Recognizing the charged strands of a STAS domain

The target, a STAS domain-containing protein from Bacteroidota, posed a problem of mixed chemistry. Its strands displayed glutamates and lysines among leucines and a phenylalanine, so an antibody Fv had to accommodate both signs of charge while covering nonpolar surface. All structures and binding outcomes described here were computed, and none was measured experimentally.

Target sequence: MLEIEEFTKQDKLSLLFSGDLSVANTSEHQQQLLKAASKISHVHVKVANVENMDLSFLQLLFAWAQSMKRSGKNLTFDFLLGQEFERIFDESGFRQVFS

Starting Fv: VH: QVQLEQSGAEVKKPGSSVKVSCKASGPYFIWRPLSWVRQAPGQGLEWMGRILISDNETNYAQKFQGRVTFTADKSTATSYMELRSLKSEDTAVYYCARLPRLIVSNNKAVWGLGTTVTVSS VL: DIVMTQSPLSLPVIPGEPASISCRSSQSVKLIVSGDALDWYLQKPGQSPQLLIYLASKRASGVPDRFSGSGSGTDFTLTISRVEAEDVGVYYCLQYDEDNLYTFGGGTKLEIK

Heavy-chain residues carry the prefix H:, light-chain residues L:, and target residues none. Numbering is sequential along each chain. Each step tested one mutation on the working design, the best found up to then.

The first step, H:I103E, replaced a CDR-H3 isoleucine that packed on Ile4. The predicted effect on binding was neutral, and the mutation was not kept. The glutamate formed a salt bridge with Lys35, perhaps an even trade for the nonpolar contact.

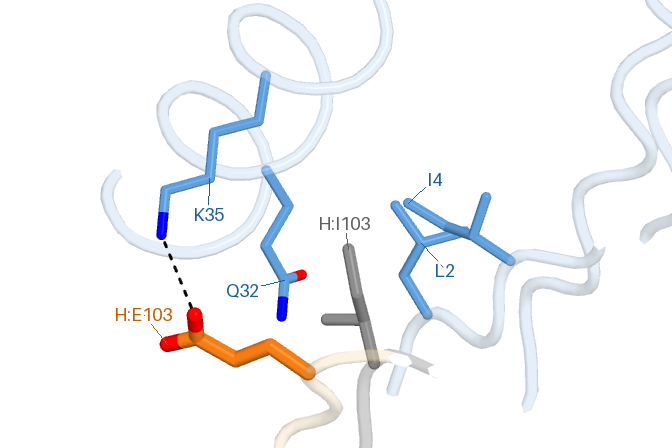
H:I103E near Ile4 and Lys35, with the old side chain gray, the new one orange and target residues blue. Only one of the repeated predictions is pictured each time, with dashes for its possible hydrogen bonds; some don't hold up in repeat predictions, and the text doesn't count them.

L:V33A shortened a CDR-L1 valine that lay against Ile4 and Glu6 and made a backbone hydrogen bond to Glu6. The complex was predicted to be looser, so valine stayed. Alanine touched only Ala36, suggesting that the branched side chain helped seat this loop against the strand.

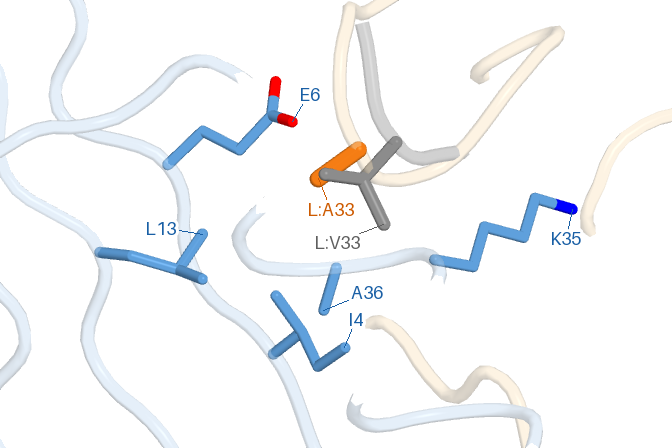
L:V33A with Ile4, Glu6 and Ala36.

H:R101E reversed the charge of a CDR-H3 arginine that packed and formed a salt bridge with Glu5. The variant was computed to be about as tight as the working design and was set aside. The glutamate sat close to the like charges of Glu3 and Glu5. New contacts elsewhere, including H:Arg50 with Phe7, may have offset the repulsion.

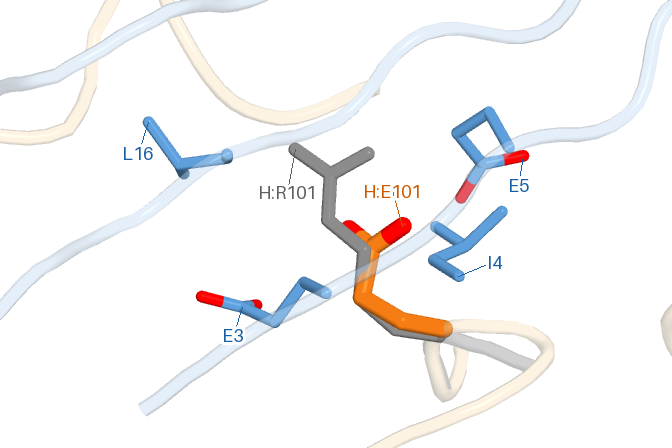
H:R101E beside Glu3 and Glu5.

H:D55H altered a CDR-H2 aspartate that paired with Lys12 and Lys46 and hydrogen-bonded to Ser14 and His44. Predicted affinity decreased. Histidine only grazed His44 and Lys46, and neighboring loop residues lost contacts with Phe7 and Lys46. A bulky, largely neutral ring was probably a poor substitute for a small anion between two lysines.

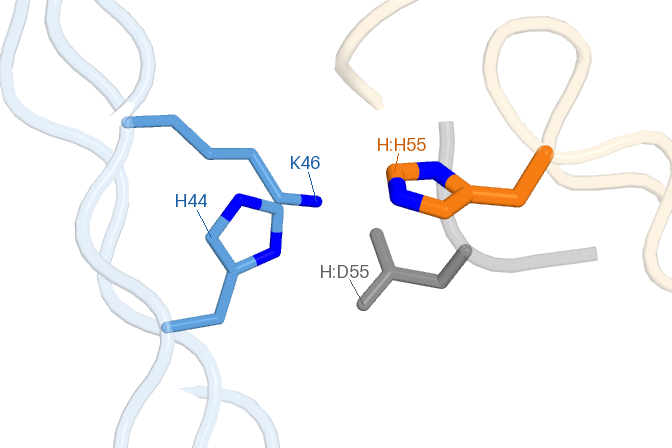
H:D55H near His44 and Lys46, with the old binder laid onto the new pose.

H:D55Q offered an amide to the same four partners. It disfavored binding in the model, and aspartate was retained. Glutamine made a hydrogen bond to His44 but no salt bridges, and the same neighboring contacts disappeared. Polarity alone was apparently insufficient.

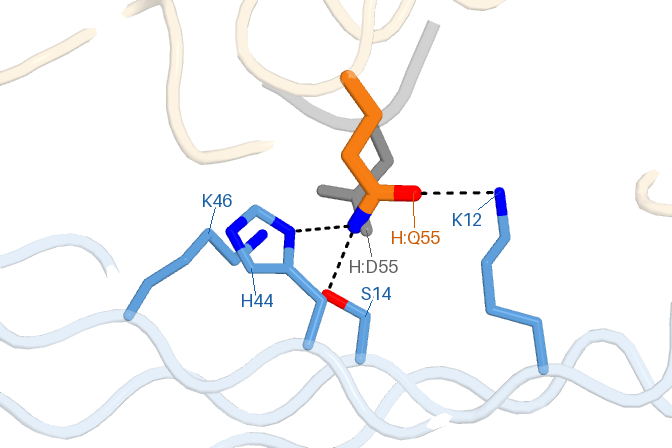
H:D55Q among Lys12, Ser14, His44 and Lys46.

H:W31Y changed the CDR-H1 tryptophan that rested on Leu16, Lys46, Ala48, Asp78 and Leu80, its backbone hydrogen-bonded to Lys46. Here the mutation raised predicted binding, and the variant became the working design. Tyrosine preserved all those contacts, while H:Tyr28 gained packing on Ala48 and Leu80. The smaller ring may have let both aromatic residues share the patch.

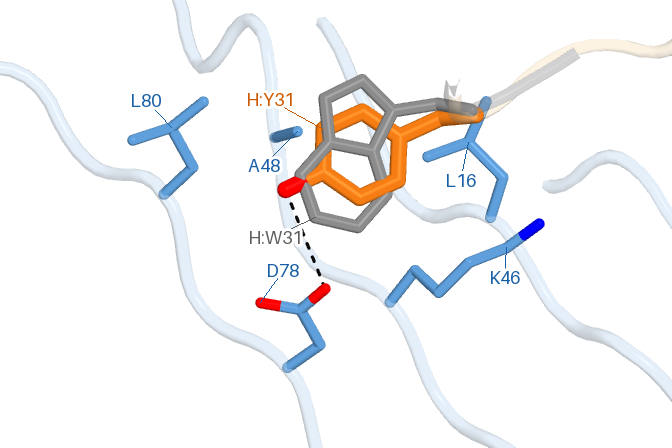
H:W31Y against Leu16, Lys46, Ala48, Asp78 and Leu80.

H:Y31K put a flexible cation in place of that tyrosine on the same patch. The predicted effect was strongly unfavorable, and tyrosine stayed. The variant could not be placed reliably on the target, so its contacts were unknown. Plausibly, lysine lacked the broad face with which either aromatic residue had covered the leucines.

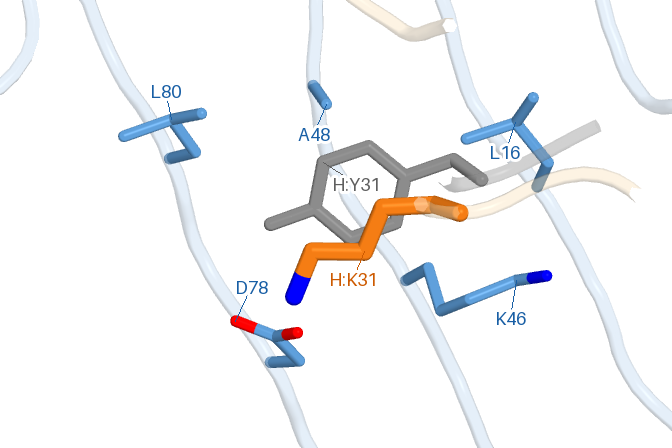
H:Y31K near Leu16, Lys46 and Leu80, with the variant laid onto the earlier design's pose.

H:E57I replaced a CDR-H2 glutamate that touched Phe7, hydrogen-bonded to Gln10 and paired with Lys12. The modelled complex was tighter, and the mutation joined H:W31Y in the working design. Isoleucine kept only the Phe7 contact. Elsewhere, L:Glu98 gained a backbone hydrogen bond with Lys9, while salt bridges to Glu5 and Lys9 vanished. Nonpolar packing on the phenyl ring was probably worth more than an ion pair competing with water.

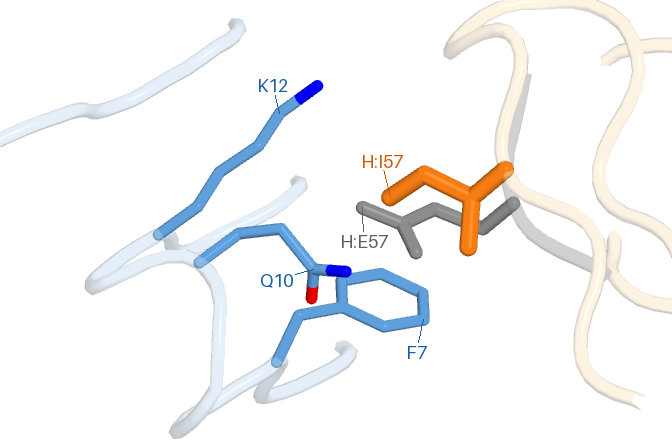
H:E57I with Phe7, Gln10 and Lys12.

L:L31F enlarged a CDR-L1 leucine that leaned on Glu6. The variant was predicted to be looser than the working design and was dropped. Phenylalanine still touched Glu6, but L:Ile32 lost Ile40 and L:Val33 lost Leu13, as though the ring had displaced its own loop.

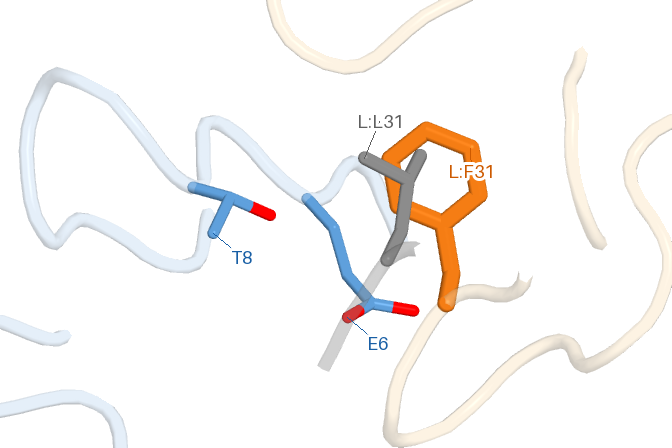
L:L31F beside Glu6 and Thr8.

H:D55E added one methylene to the aspartate, which still bridged Lys12 and Lys46 and contacted Ser14 and His44. Predicted affinity fell sharply, so aspartate remained. Glutamate kept both salt bridges and hydrogen-bonded to Ser14 and His44, so the local contacts did not explain the loss. However, CDR-L3 gave up backbone hydrogen bonds with Thr8 and Lys9, and the extra length may have shifted the whole Fv. Together, the three substitutions suggested a need for both negative charge and short reach.

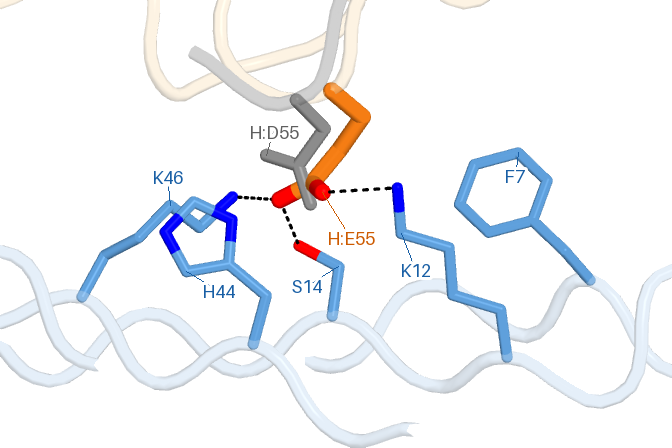
H:D55E among Lys12, Ser14, His44 and Lys46.

H:R32N exchanged a CDR-H1 arginine that formed a salt bridge with Glu3 and packed on it and Leu16. The mutation strongly disfavored modelled binding and was discarded. Asparagine scarcely reached either partner, and H:Tyr31 lost its backbone hydrogen bond to Lys46. Arginine's length and charge probably both helped anchor the loop.

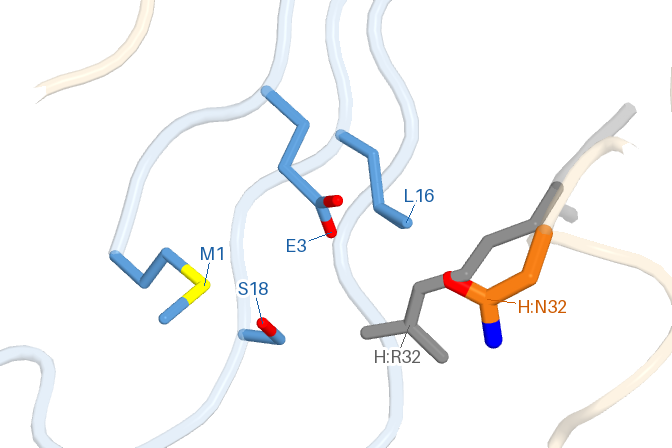
H:R32N with Glu3 and Leu16.

L:S34K replaced a CDR-L1 serine that hydrogen-bonded to Glu6 through both backbone and side chain. Here predicted binding was lowered, and serine stayed. Lysine found no stable partner, and the backbone hydrogen bonds from L:Ile32 to Glu6 and H:Leu102 to Ile4 were lost. A compact hydroxyl seemed to suit Glu6 better than a long chain of complementary charge.

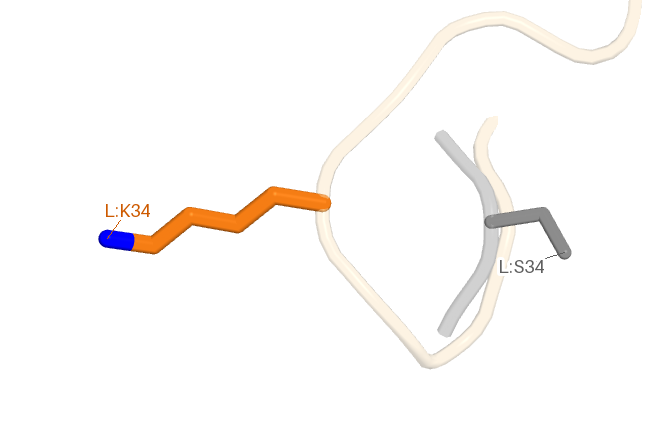
L:S34K, with the old binder laid onto the new pose and no target residue near enough to draw.

L:N100R changed a CDR-L3 asparagine that packed on Phe7 and hydrogen-bonded to Gln10 and the backbone of Thr8. The predicted effect was markedly unfavorable, and asparagine was kept. Arginine reached along the strand to pair with Glu5 and bond to the Glu6 backbone, while H:Asp55 lost its salt bridge with Lys12. The new ion pair apparently could not repay the polar contacts it displaced.

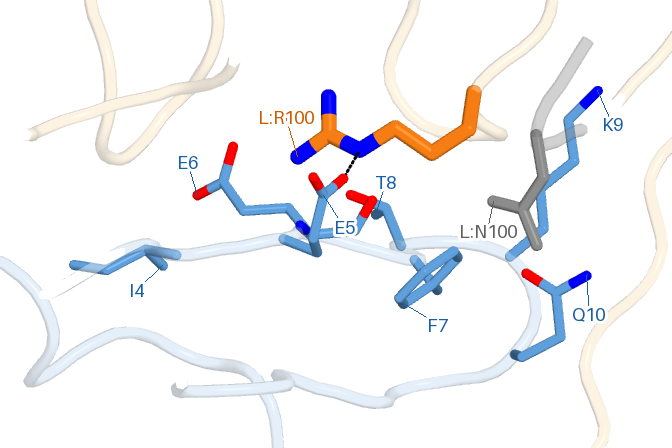
L:N100R along the target segment from Ile4 to Gln10.

H:I57D introduced a short carboxylate where isoleucine packed on Phe7. The complex was predicted to be much looser, and isoleucine remained. Aspartate made no lasting target contact, and H:Arg50 also left Phe7. The computed order of isoleucine, glutamate, then aspartate was consistent with a need for hydrocarbon that could reach the ring.

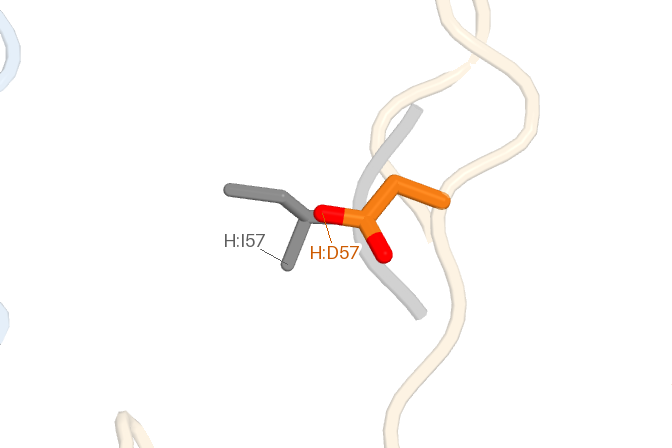
H:I57D, with the old binder laid onto the new pose and no target residue near enough to draw.

H:Y28S removed the CDR-H1 ring that covered Ala48, Asn49 and Leu80. The variant was computed to bind less tightly and was not adopted. Serine merely brushed Asn49, presumably leaving the nonpolar part of the patch less well covered.

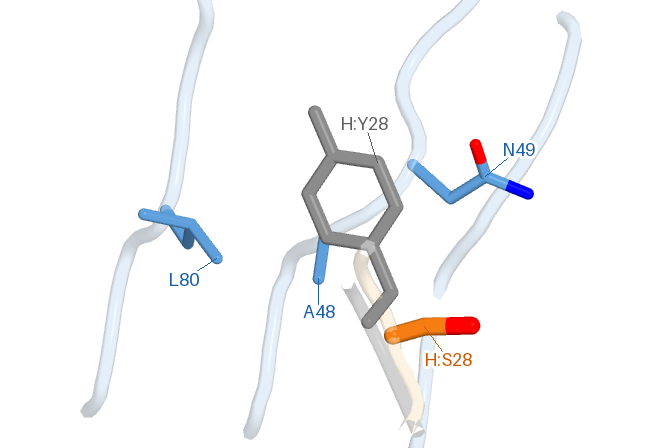
H:Y28S near Ala48, Asn49 and Leu80.

The best design overall carried H:W31Y and H:E57I. It was predicted to bind far better than the starting Fv, with a confidently modelled interface.

Final Fv: VH: QVQLEQSGAEVKKPGSSVKVSCKASGPYFIYRPLSWVRQAPGQGLEWMGRILISDNITNYAQKFQGRVTFTADKSTATSYMELRSLKSEDTAVYYCARLPRLIVSNNKAVWGLGTTVTVSS VL: DIVMTQSPLSLPVIPGEPASISCRSSQSVKLIVSGDALDWYLQKPGQSPQLLIYLASKRASGVPDRFSGSGSGTDFTLTISRVEAEDVGVYYCLQYDEDNLYTFGGGTKLEIK

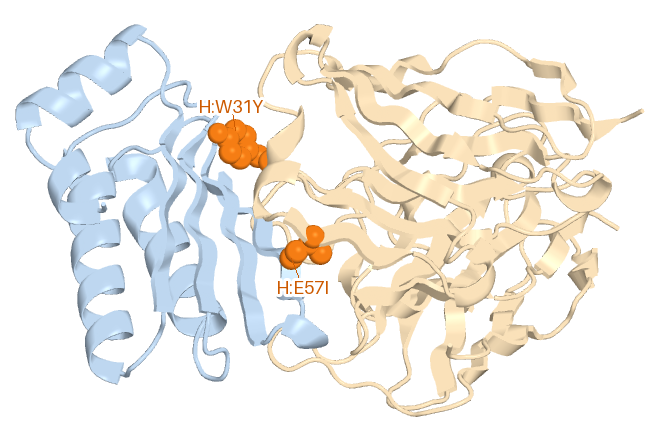
The final complex, with the target pale blue, the binder pale orange and the side chains that differ from the start as orange spheres.

Against this target, the predictions favored aromatic rings at H:28 and H:31 over the patch around Ala48 and Leu80, with tyrosine ahead of tryptophan at H:31, and a hydrophobic side chain at H:57 against Phe7. They favored charge at two anchors: aspartate at H:55 between Lys12 and Lys46, and arginine at H:32 against Glu3. Along the segment from Glu6 to Gln10, they preferred leucine at L:31, valine at L:33 and small hydrogen-bonding residues at L:34 and L:100. H:101 and H:103 tolerated glutamate in the starting design, without predicted gain. The changes to avoid were charges in place of the packing residues at H:31 and H:57, shortening H:28, H:32 or L:33, and enlarging H:55, L:31, L:34 or L:100, even where the longer side chain offered a salt bridge.